# Mutating a minibinder against a lipid-binding protein

A phenylalanine on a β-strand of the target, a lipid-binding protein, offers its ring to an approaching binder, with an asparagine beside it and a tryptophan nearby. A 65-residue minibinder is mutated against this site. Every structure and every effect on binding described here is predicted by computation, and none is measured.

Target sequence: MKKIVYILVAFAFAFSSCRKDEVEAGGTNVQEMAGEFWVQANDGDDSFYKITTFNTASNSSTQMWLKEEDYGYQTLVNVNLTDGTFSQPNGTDITGGYIAKPIVITAGKIVKNGTKAPGSGVPTDLITFTATFSNASGNNQVTYTGYRRTKFLSDDH

Starting binder: MKFKEVTFKEAKEIAKKLPLNTMLLLKDKDGKFSELVKVEDKGDGEKKIYSDGFKDDEIIKVEEP

This is the structural model for those sequences.
């Protein structure tokens, strides 16, 4: 009985992801907040940046990874699944190896179907957050607003 | 967070068992962070595990899930 149960559990995890239409099959605790987003900074620049949020390997219900793909920062953030918020007042940016840098994430929120994608017009999730970090240009505070990536190429950047 | 020594091949087997869009942290022998993630390519629907170019028999540290 235990061997059969173990095999079925391992198979379900391993091979749910083999289907082309990735449907959750016992999904992660933060699955509704995980994924890829396109965002713009609040500085008048029309450029889009990619934000990716990831499940933790431990399947945390209170934390996820936040990665900004263009500037390269990534940190754990605390999540509240009840209201879709996230923040990290004492973050550690682990991008680039040994030396961790401080980063602060404030006012993070993901709103289910809270916006429309700009190309296709389909409803999608809204994301907004503020990141405070340092780089070669000095100290930065950037507020991002954007949308969850859709399947439509007209929504990609 | 706890890490254990494995071959890179073993780390990939751990990553294959994790859900899509899950970050599994790695450290190389010098302590530099990197990651394995399993993602779906939106363009063609292919599921991929991103790797940092380690060889399969290379010893690295992997985050314990």
């Amino acid at each position: 009985m235990k061997k059969i149960v173990y095999i079925l559990v391992a198979f379900a995890f391993a091979f749910s992801s083999c289907r082309k239409d990735e449907v959750e099959a016992g999904g992660t605790n933060v699955q509704e907040m995980a994924g890829e987003f396109w965002v713009q900074a609040n500085d008048g620049d029309d450029s889009f940046y990619k934000i990716t949020t990831f499940n933790t390997a431990s399947n945390s219900s209170t934390q996820m990874w936040l990665k900004e793909e263009d500037y390269g920062y990534q940190t754990l953030v605390n999540v509240n699944l009840t209201d879709g918020t996230f923040s990290q007042p004492n973050g550690t940016d682990i991008t680039g190896g040994y030396i961790a840098k401080p980063i602060v994430i404030t006012a993070g929120k993901i709103v289910k179907n809270g916006t429309k994608a700009p190309g296709s017009g389909v409803p999608t999730d809204l994301i907004t957050f503020t990141a405070t970090f340092s780089n070669a240009s000095g100290n930065n505070q950037v507020t991002y607003t954007g949308y969850r990536r859709t399947k439509f190429l007209s929504d990609d950047h | 967070m706890k890490f254990k020594e494995v071959t890179f091949k073993e780390a990939k087997e751990i990553a294959k068992k994790l859900p899509l869009n899950t970050m599994l942290l790695l450290k190389d022998k010098d302590g530099k962070f990197s990651e394995l993630v399993k993602v779906e390519d939106k363009g063609d629907g292919e599921k991929k595990i991103y790797s940092d170019g380690f060889k399969d028999d290379e010893i690295i540290k992997v985050e314990e899930p």

At the outset, the binder's second strand pairs with the backbone of target Asn55, and its third strand contacts target Phe54, Lys67 and Tyr98. Each step mutates the incumbent, the best binder so far, and is compared with it.

## 1. Positions 21 and 44

Mutating asparagine 21 to glycine and aspartate 44 to leucine has a strongly negative predicted effect. Asn21, in the second strand, forms backbone hydrogen bonds with target Asn55; glycine only grazes that residue, and the binder shifts. Neither side chain at loop position 44 holds a target contact. Glycine's flexibility may loosen the pairing, though the mutations are not separated.

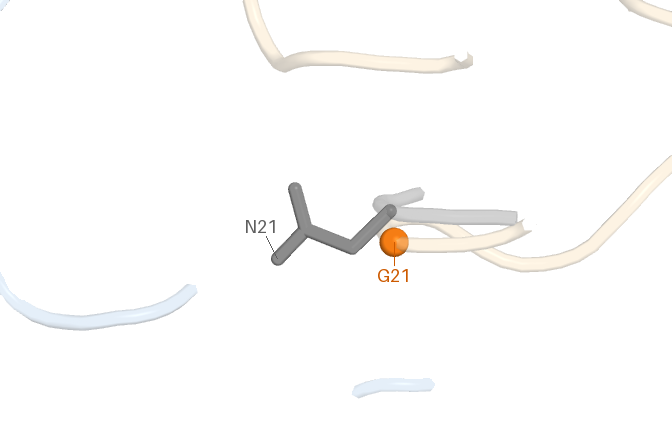
Asparagine 21 to glycine, with the old binder overlaid on the new pose; close-ups show old side chains in gray, new ones in orange and any nearby target residues in blue. Each close-up shows one of several predicted models, with close polar atoms joined by dashes; only those that persist from model to model count as bonds in the text.

## 2. Position 33

With phenylalanine 33 to tyrosine, computed binding goes down sharply. Phe33, in the third strand, lightly brushes target Ile94 and Gly97, whereas the variant cannot be placed reliably. The added hydroxyl may be unwelcome in nonpolar surroundings, but such faint contacts hardly explain the loss.

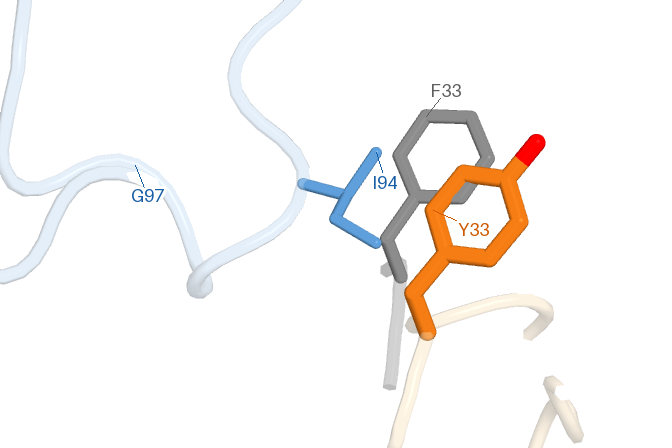
Phenylalanine 33 to tyrosine, beside target Ile94 and Gly97.

## 3. Positions 39 and 42

The variant carrying valine 39 to glutamine and lysine 42 to arginine is expected to be a stronger binder. Gln39, in the third strand, reaches target Phe54, which valine does not. In the following loop, Arg42 keeps lysine's contact with target Arg149 and adds a salt bridge to target Asp156, which may offset the neighbouring like charge. Either mutation could contribute, and both enter the incumbent.

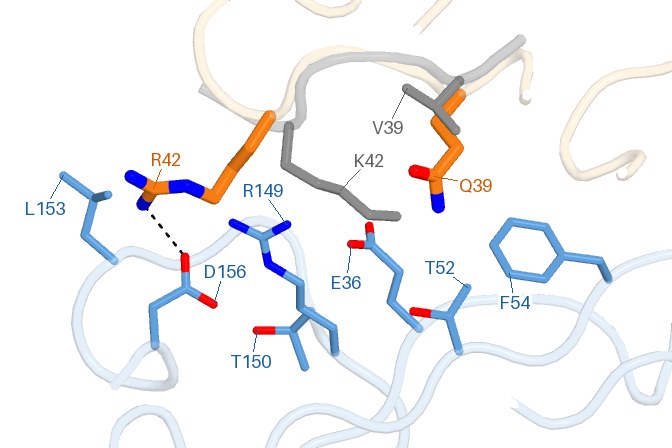
Valine 39 to glutamine and lysine 42 to arginine, with target Phe54, Arg149 and Asp156.

## 4. Position 23

Methionine 23 to isoleucine lowers computed binding. From the second strand, Met23 lies against target Phe54 and Trp65 and pairs with the Asn55 backbone. Isoleucine retains Phe54 and a hydrogen bond to Asn55 but loses Trp65 in an altered pose. Its shorter, branched side chain probably cannot span both rings.

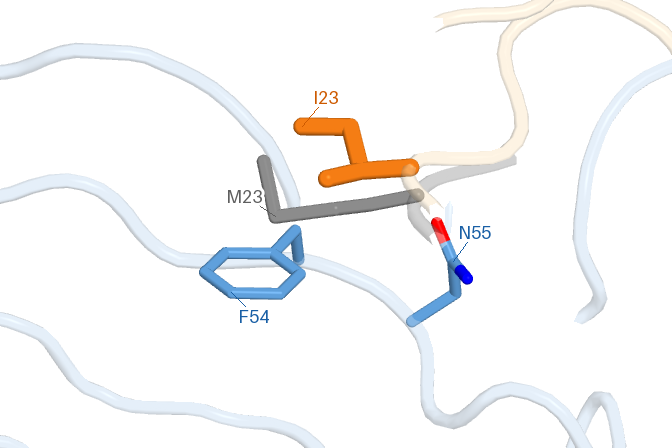
Methionine 23 to isoleucine near target Phe54 and Asn55, with the old binder overlaid on the new pose.

## 5. Positions 23 and 35

For methionine 23 to tryptophan with glutamate 35 to tyrosine, the predicted effect is strongly negative. No dependable arrangement emerges. The indole may be too bulky for methionine's place, and tyrosine cannot reproduce the salt bridge from third-strand Glu35 to target Lys67.

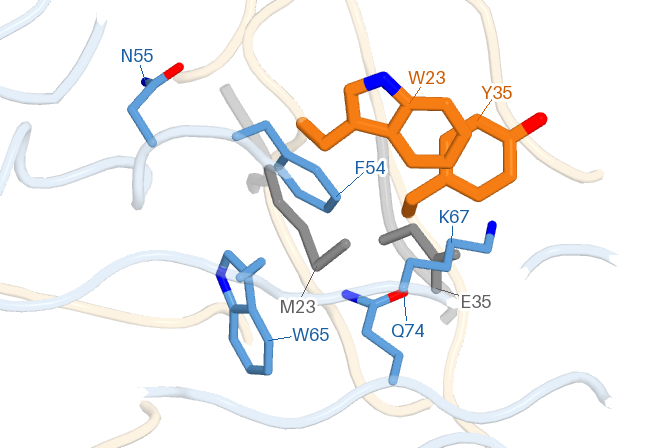
Methionine 23 to tryptophan and glutamate 35 to tyrosine, with target Phe54, Trp65 and Lys67.

## 6. Positions 23 and 35

Methionine 23 to tyrosine with glutamate 35 to histidine is expected to give a much weaker binder. The binder settles differently, with Tyr23 against target Thr52 and Phe54 and still hydrogen-bonded to Asn55, but away from Trp65. His35 only skims target Thr52, Lys67 and Glu69. Losing either the Trp65 contact or the salt bridge could matter.

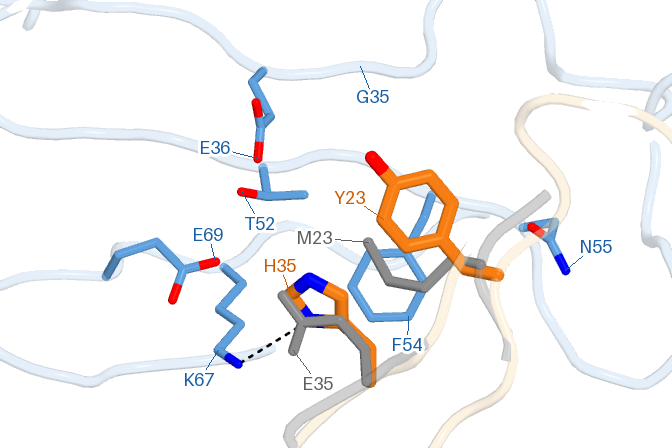
Methionine 23 to tyrosine and glutamate 35 to histidine near target Thr52, Phe54 and Lys67, with the old binder overlaid on the new pose.

## 7. Position 16

Lysine 16 to alanine leaves computed binding essentially unchanged. Neither residue at this helix position engages the target. Binder Asp30 gains a contact with target Tyr98 without evident benefit, and the incumbent stands.

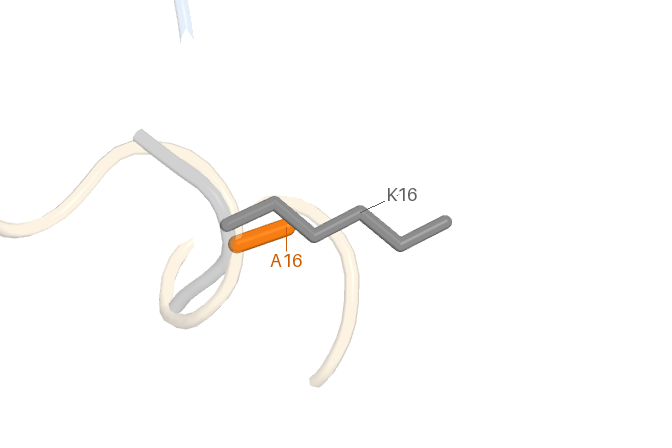
Lysine 16 to alanine, with no target residue close enough to draw.

## 8. Position 23

Computed binding falls steeply with methionine 23 to serine, and the binder's placement becomes uncertain. Small, polar serine presumably cannot cover target Phe54 and Trp65. It can still make backbone hydrogen bonds, so strand pairing alone seems insufficient.

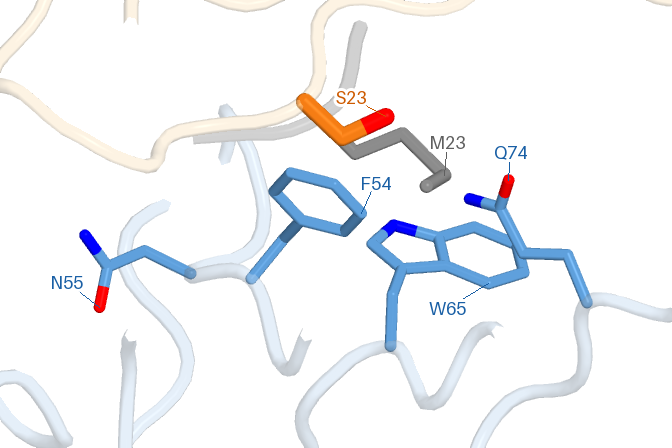
Methionine 23 to serine, with target Phe54, Asn55 and Trp65.

## 9. Positions 24 and 42

Leucine 24 to lysine together with arginine 42 to alanine has a large negative predicted effect, leaving no credible pose. Alanine cannot form the salt bridge to target Asp156. Leu24, in the second strand, only brushes target Ala57, so a charge there may instead disturb the binder's own fold.

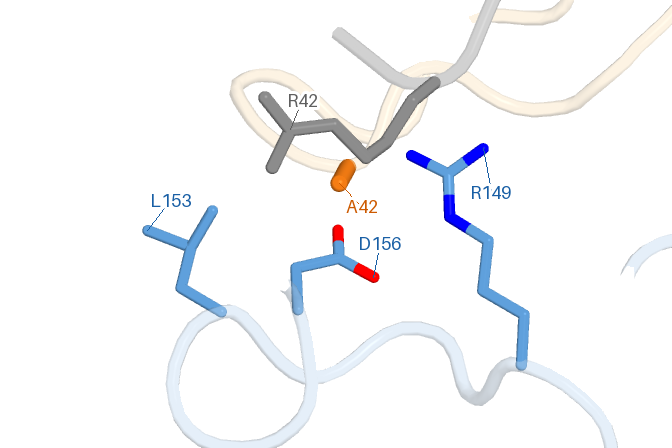
Arginine 42 to alanine, with target Arg149, Leu153 and Asp156.

## 10. Positions 21 and 35

Combining asparagine 21 to aspartate with glutamate 35 to aspartate is expected to weaken binding greatly. The complex is not reliably modelled. Asp21 brings a charge to the strand pairing at target Asn55, while Asp35 shortens the acid facing target Lys67. This step cannot distinguish their effects.

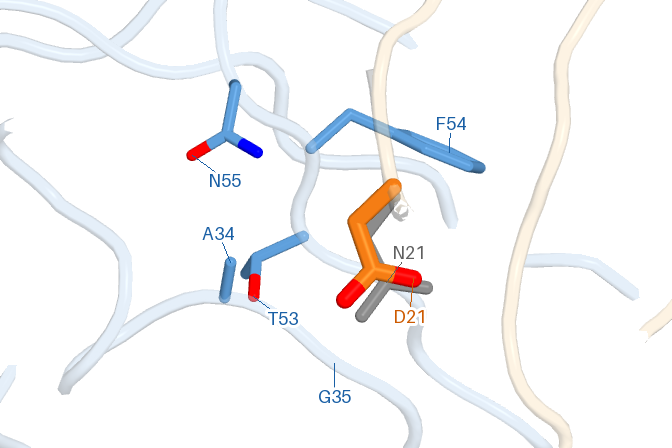
Asparagine 21 to aspartate near target Ala34 and Asn55, with the variant overlaid on the earlier pose.

## 11. Positions 18 and 33

With leucine 18 to glutamate and phenylalanine 33 to tyrosine, computed binding drops far below the incumbent's, and no trustworthy pose remains. Loop residue Leu18 has only a marginal contact with target Ala57, while Phe33 rests on target Ile94. The tyrosine alone has a similar effect in step 2, so the glutamate's share is unknown.

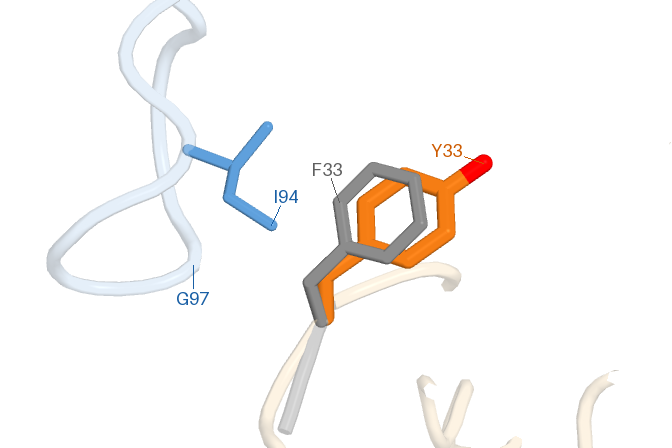
Phenylalanine 33 to tyrosine near target Ile94 and Gly97, with the variant overlaid on the earlier pose.

## 12. Position 20

The predicted effect of leucine 20 to isoleucine is positive, and the variant becomes the incumbent. Both residues hydrogen-bond through the backbone to target Asn55, so the contacts do not explain the gain. Branching near the backbone may steady the loop leading into the second strand.

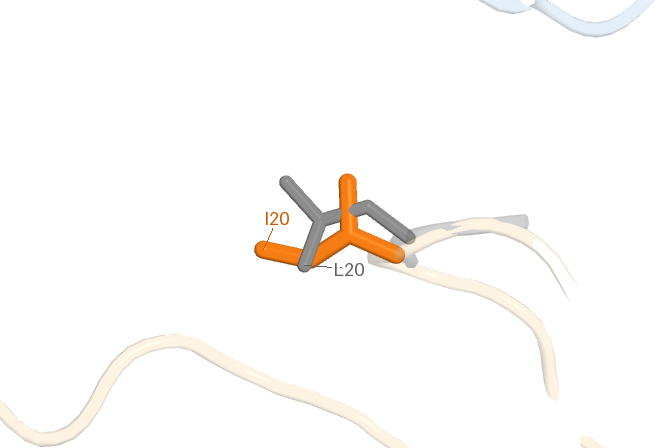
Leucine 20 to isoleucine, with no target residue close enough to draw.

## 13. Position 22

Threonine 22 to isoleucine is expected to make a far weaker binder. Thr22, in the second strand, hydrogen-bonds to target Asn55 and touches Ala57. Isoleucine meets target Thr28 and Asn55 in a changed pose, without that bond. Both side chains are β-branched, which points to the lost hydroxyl or the added bulk.

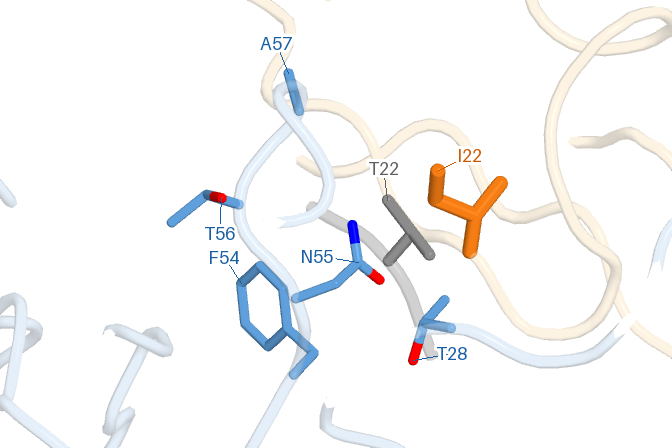
Threonine 22 to isoleucine, with target Thr28, Asn55 and Ala57.

## 14. Position 35

Glutamate 35 to aspartate has a roughly neutral predicted effect, and the incumbent keeps glutamate. The shorter acid preserves the salt bridge to target Lys67 but loses a hydrogen bond to target Gln74, which therefore seems dispensable. This also casts suspicion on Asp21 in step 10.

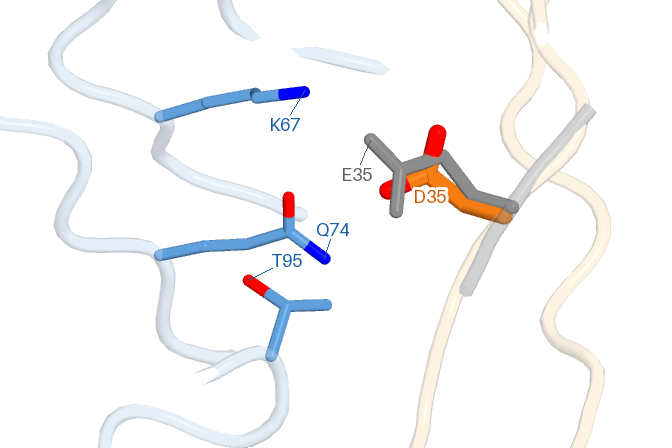
Glutamate 35 to aspartate, with target Lys67 and Gln74.

## 15. Positions 37 and 38

Computed binding goes up with valine 37 to threonine and lysine 38 to valine, and both are carried forward. Thr37 lies against target Phe54 as valine does, and position 38 stays off the interface. Further along, binder Asp41 gains a salt bridge to target Arg149, and Arg42 reaches target Leu153. Consecutive β-branched residues may firm up the third strand and position this loop, though neither mutation is tested alone.

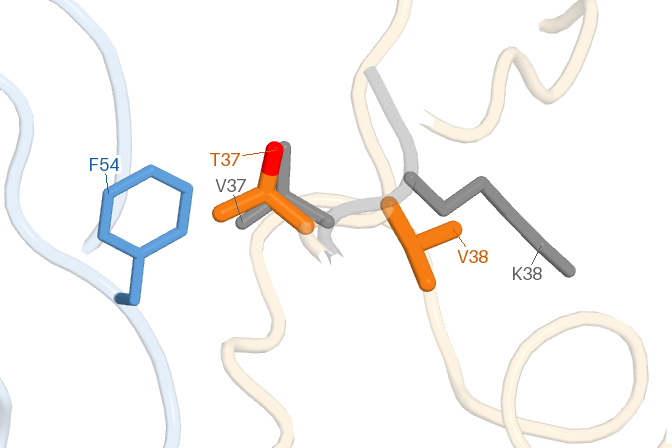
Valine 37 to threonine and lysine 38 to valine, with target Phe54.

## 16. Positions 19 and 35

Proline 19 to leucine with glutamate 35 to tyrosine is expected to be a weaker binder. Leu19 keeps the loop's contact with target Thr28 and adds Gly27, while binder Glu63 reaches target Ala57. Tyr35 touches target Lys67 and Gln74, but a hydrogen bond to Lys67 replaces the salt bridge. Losing the charge, or proline's rigidity, may outweigh the added contacts.

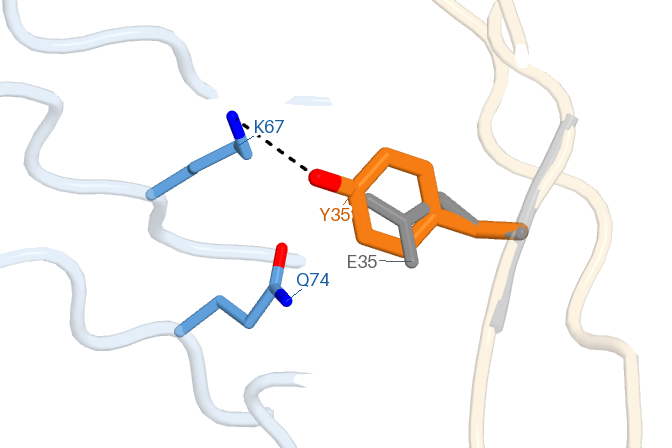
Glutamate 35 to tyrosine, with target Lys67 and Gln74.

## 17. Positions 23 and 32

Methionine 23 to phenylalanine with lysine 32 to phenylalanine leaves computed binding about level, and neither is retained. Phe23 preserves the backbone pairing and the contacts with target Phe54 and Trp65, adding Gln74 and Ile94. In the third strand, Phe32 touches target Gly97 and Tyr98 but loses lysine's hydrogen bond to the Gly96 backbone. The effects may cancel, but a ring at position 23 appears acceptable when it reaches both target aromatics.

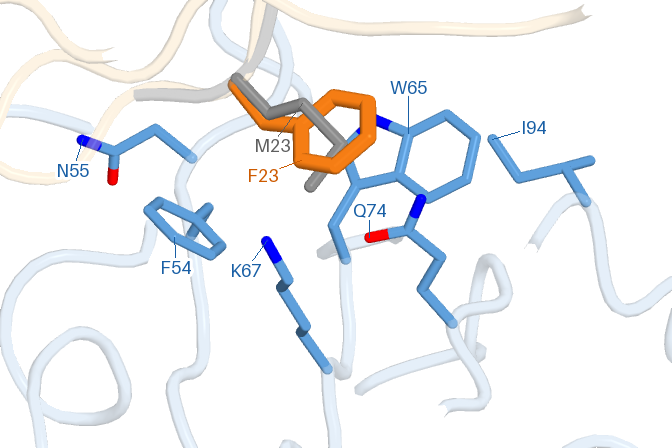
Methionine 23 to phenylalanine, with target Phe54, Trp65, Gln74 and Ile94.

## 18. Positions 32 and 42

For lysine 32 to asparagine with arginine 42 to leucine, the predicted effect is negative. Asn32 gives up target Gly96 and Tyr98 and only grazes Gly97. Leu42 loses arginine's salt bridge to target Asp156, its hydrogen bond to the Lys151 backbone and its contacts with Arg149 and Leu153. Binder Gln39 and Asp41 also disengage, although Thr22 gains target Ala57.

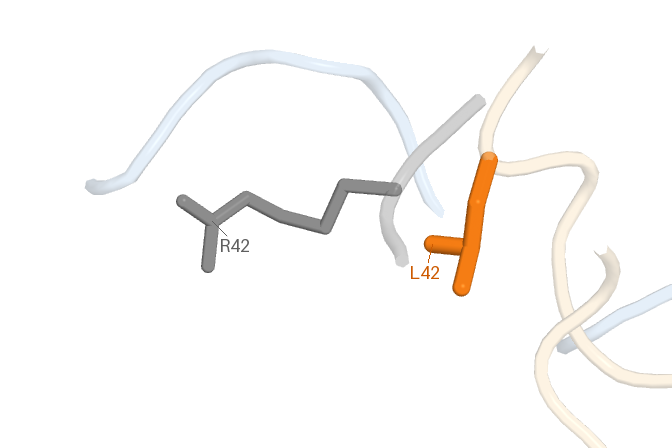
Arginine 42 to leucine, with the old binder overlaid on the new pose and no target residue close enough to draw.

## 19. Position 42

Arginine 42 to leucine alone also lowers computed binding. Leucine again leaves the target, and binder Gln39 and Asp41 lose target Phe54 and Arg149. New contacts from binder Thr22 and Glu63 to target Ala57 do not compensate. Arginine's reach and charge thus appear to anchor the whole loop, and its loss could account for step 18.

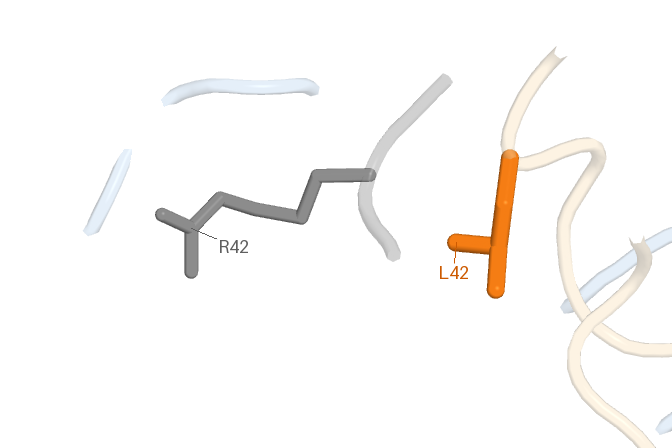
Arginine 42 to leucine on its own, with the old binder overlaid on the new pose and no target residue close enough to draw.

## What the target wants from a binder

The best design is the incumbent from step 15, carrying Ile20, Thr37, Val38, Gln39 and Arg42. It is expected to be a much stronger binder than the start, and its interface is modelled with confidence.

Final binder: MKFKEVTFKEAKEIAKKLPINTMLLLKDKDGKFSELTVQEDRGDGEKKIYSDGFKDDEIIKVEEP

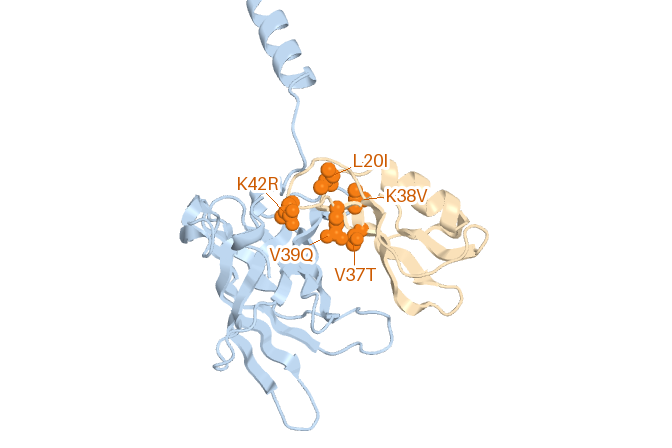
The final complex, with the target in pale blue, the binder in pale orange and side chains that differ from the start as orange spheres.

The predictions favor a binder strand paired with target Asn55, with isoleucine at 20, asparagine at 21 and threonine at 22. Position 23 needs a hydrophobic side chain spanning target Phe54 and Trp65, such as methionine or possibly phenylalanine. On the adjacent strand, they favor phenylalanine at 33 against target Ile94 and either acid at 35 facing target Lys67. Thr37 and Gln39 also contact target Phe54, though each arrives with a second mutation. Arginine at 42 engages target Asp156 and appears to hold binder Asp41 near target Arg149.

The clearest substitutions to avoid, each predicted to weaken binding on its own, are isoleucine at 22, serine or isoleucine at 23, tyrosine at 33 and leucine at 42. Glycine or aspartate at 21, tryptophan or tyrosine at 23, lysine at 24 and uncharged residues at 35 are also suspect, but appear only alongside other mutations.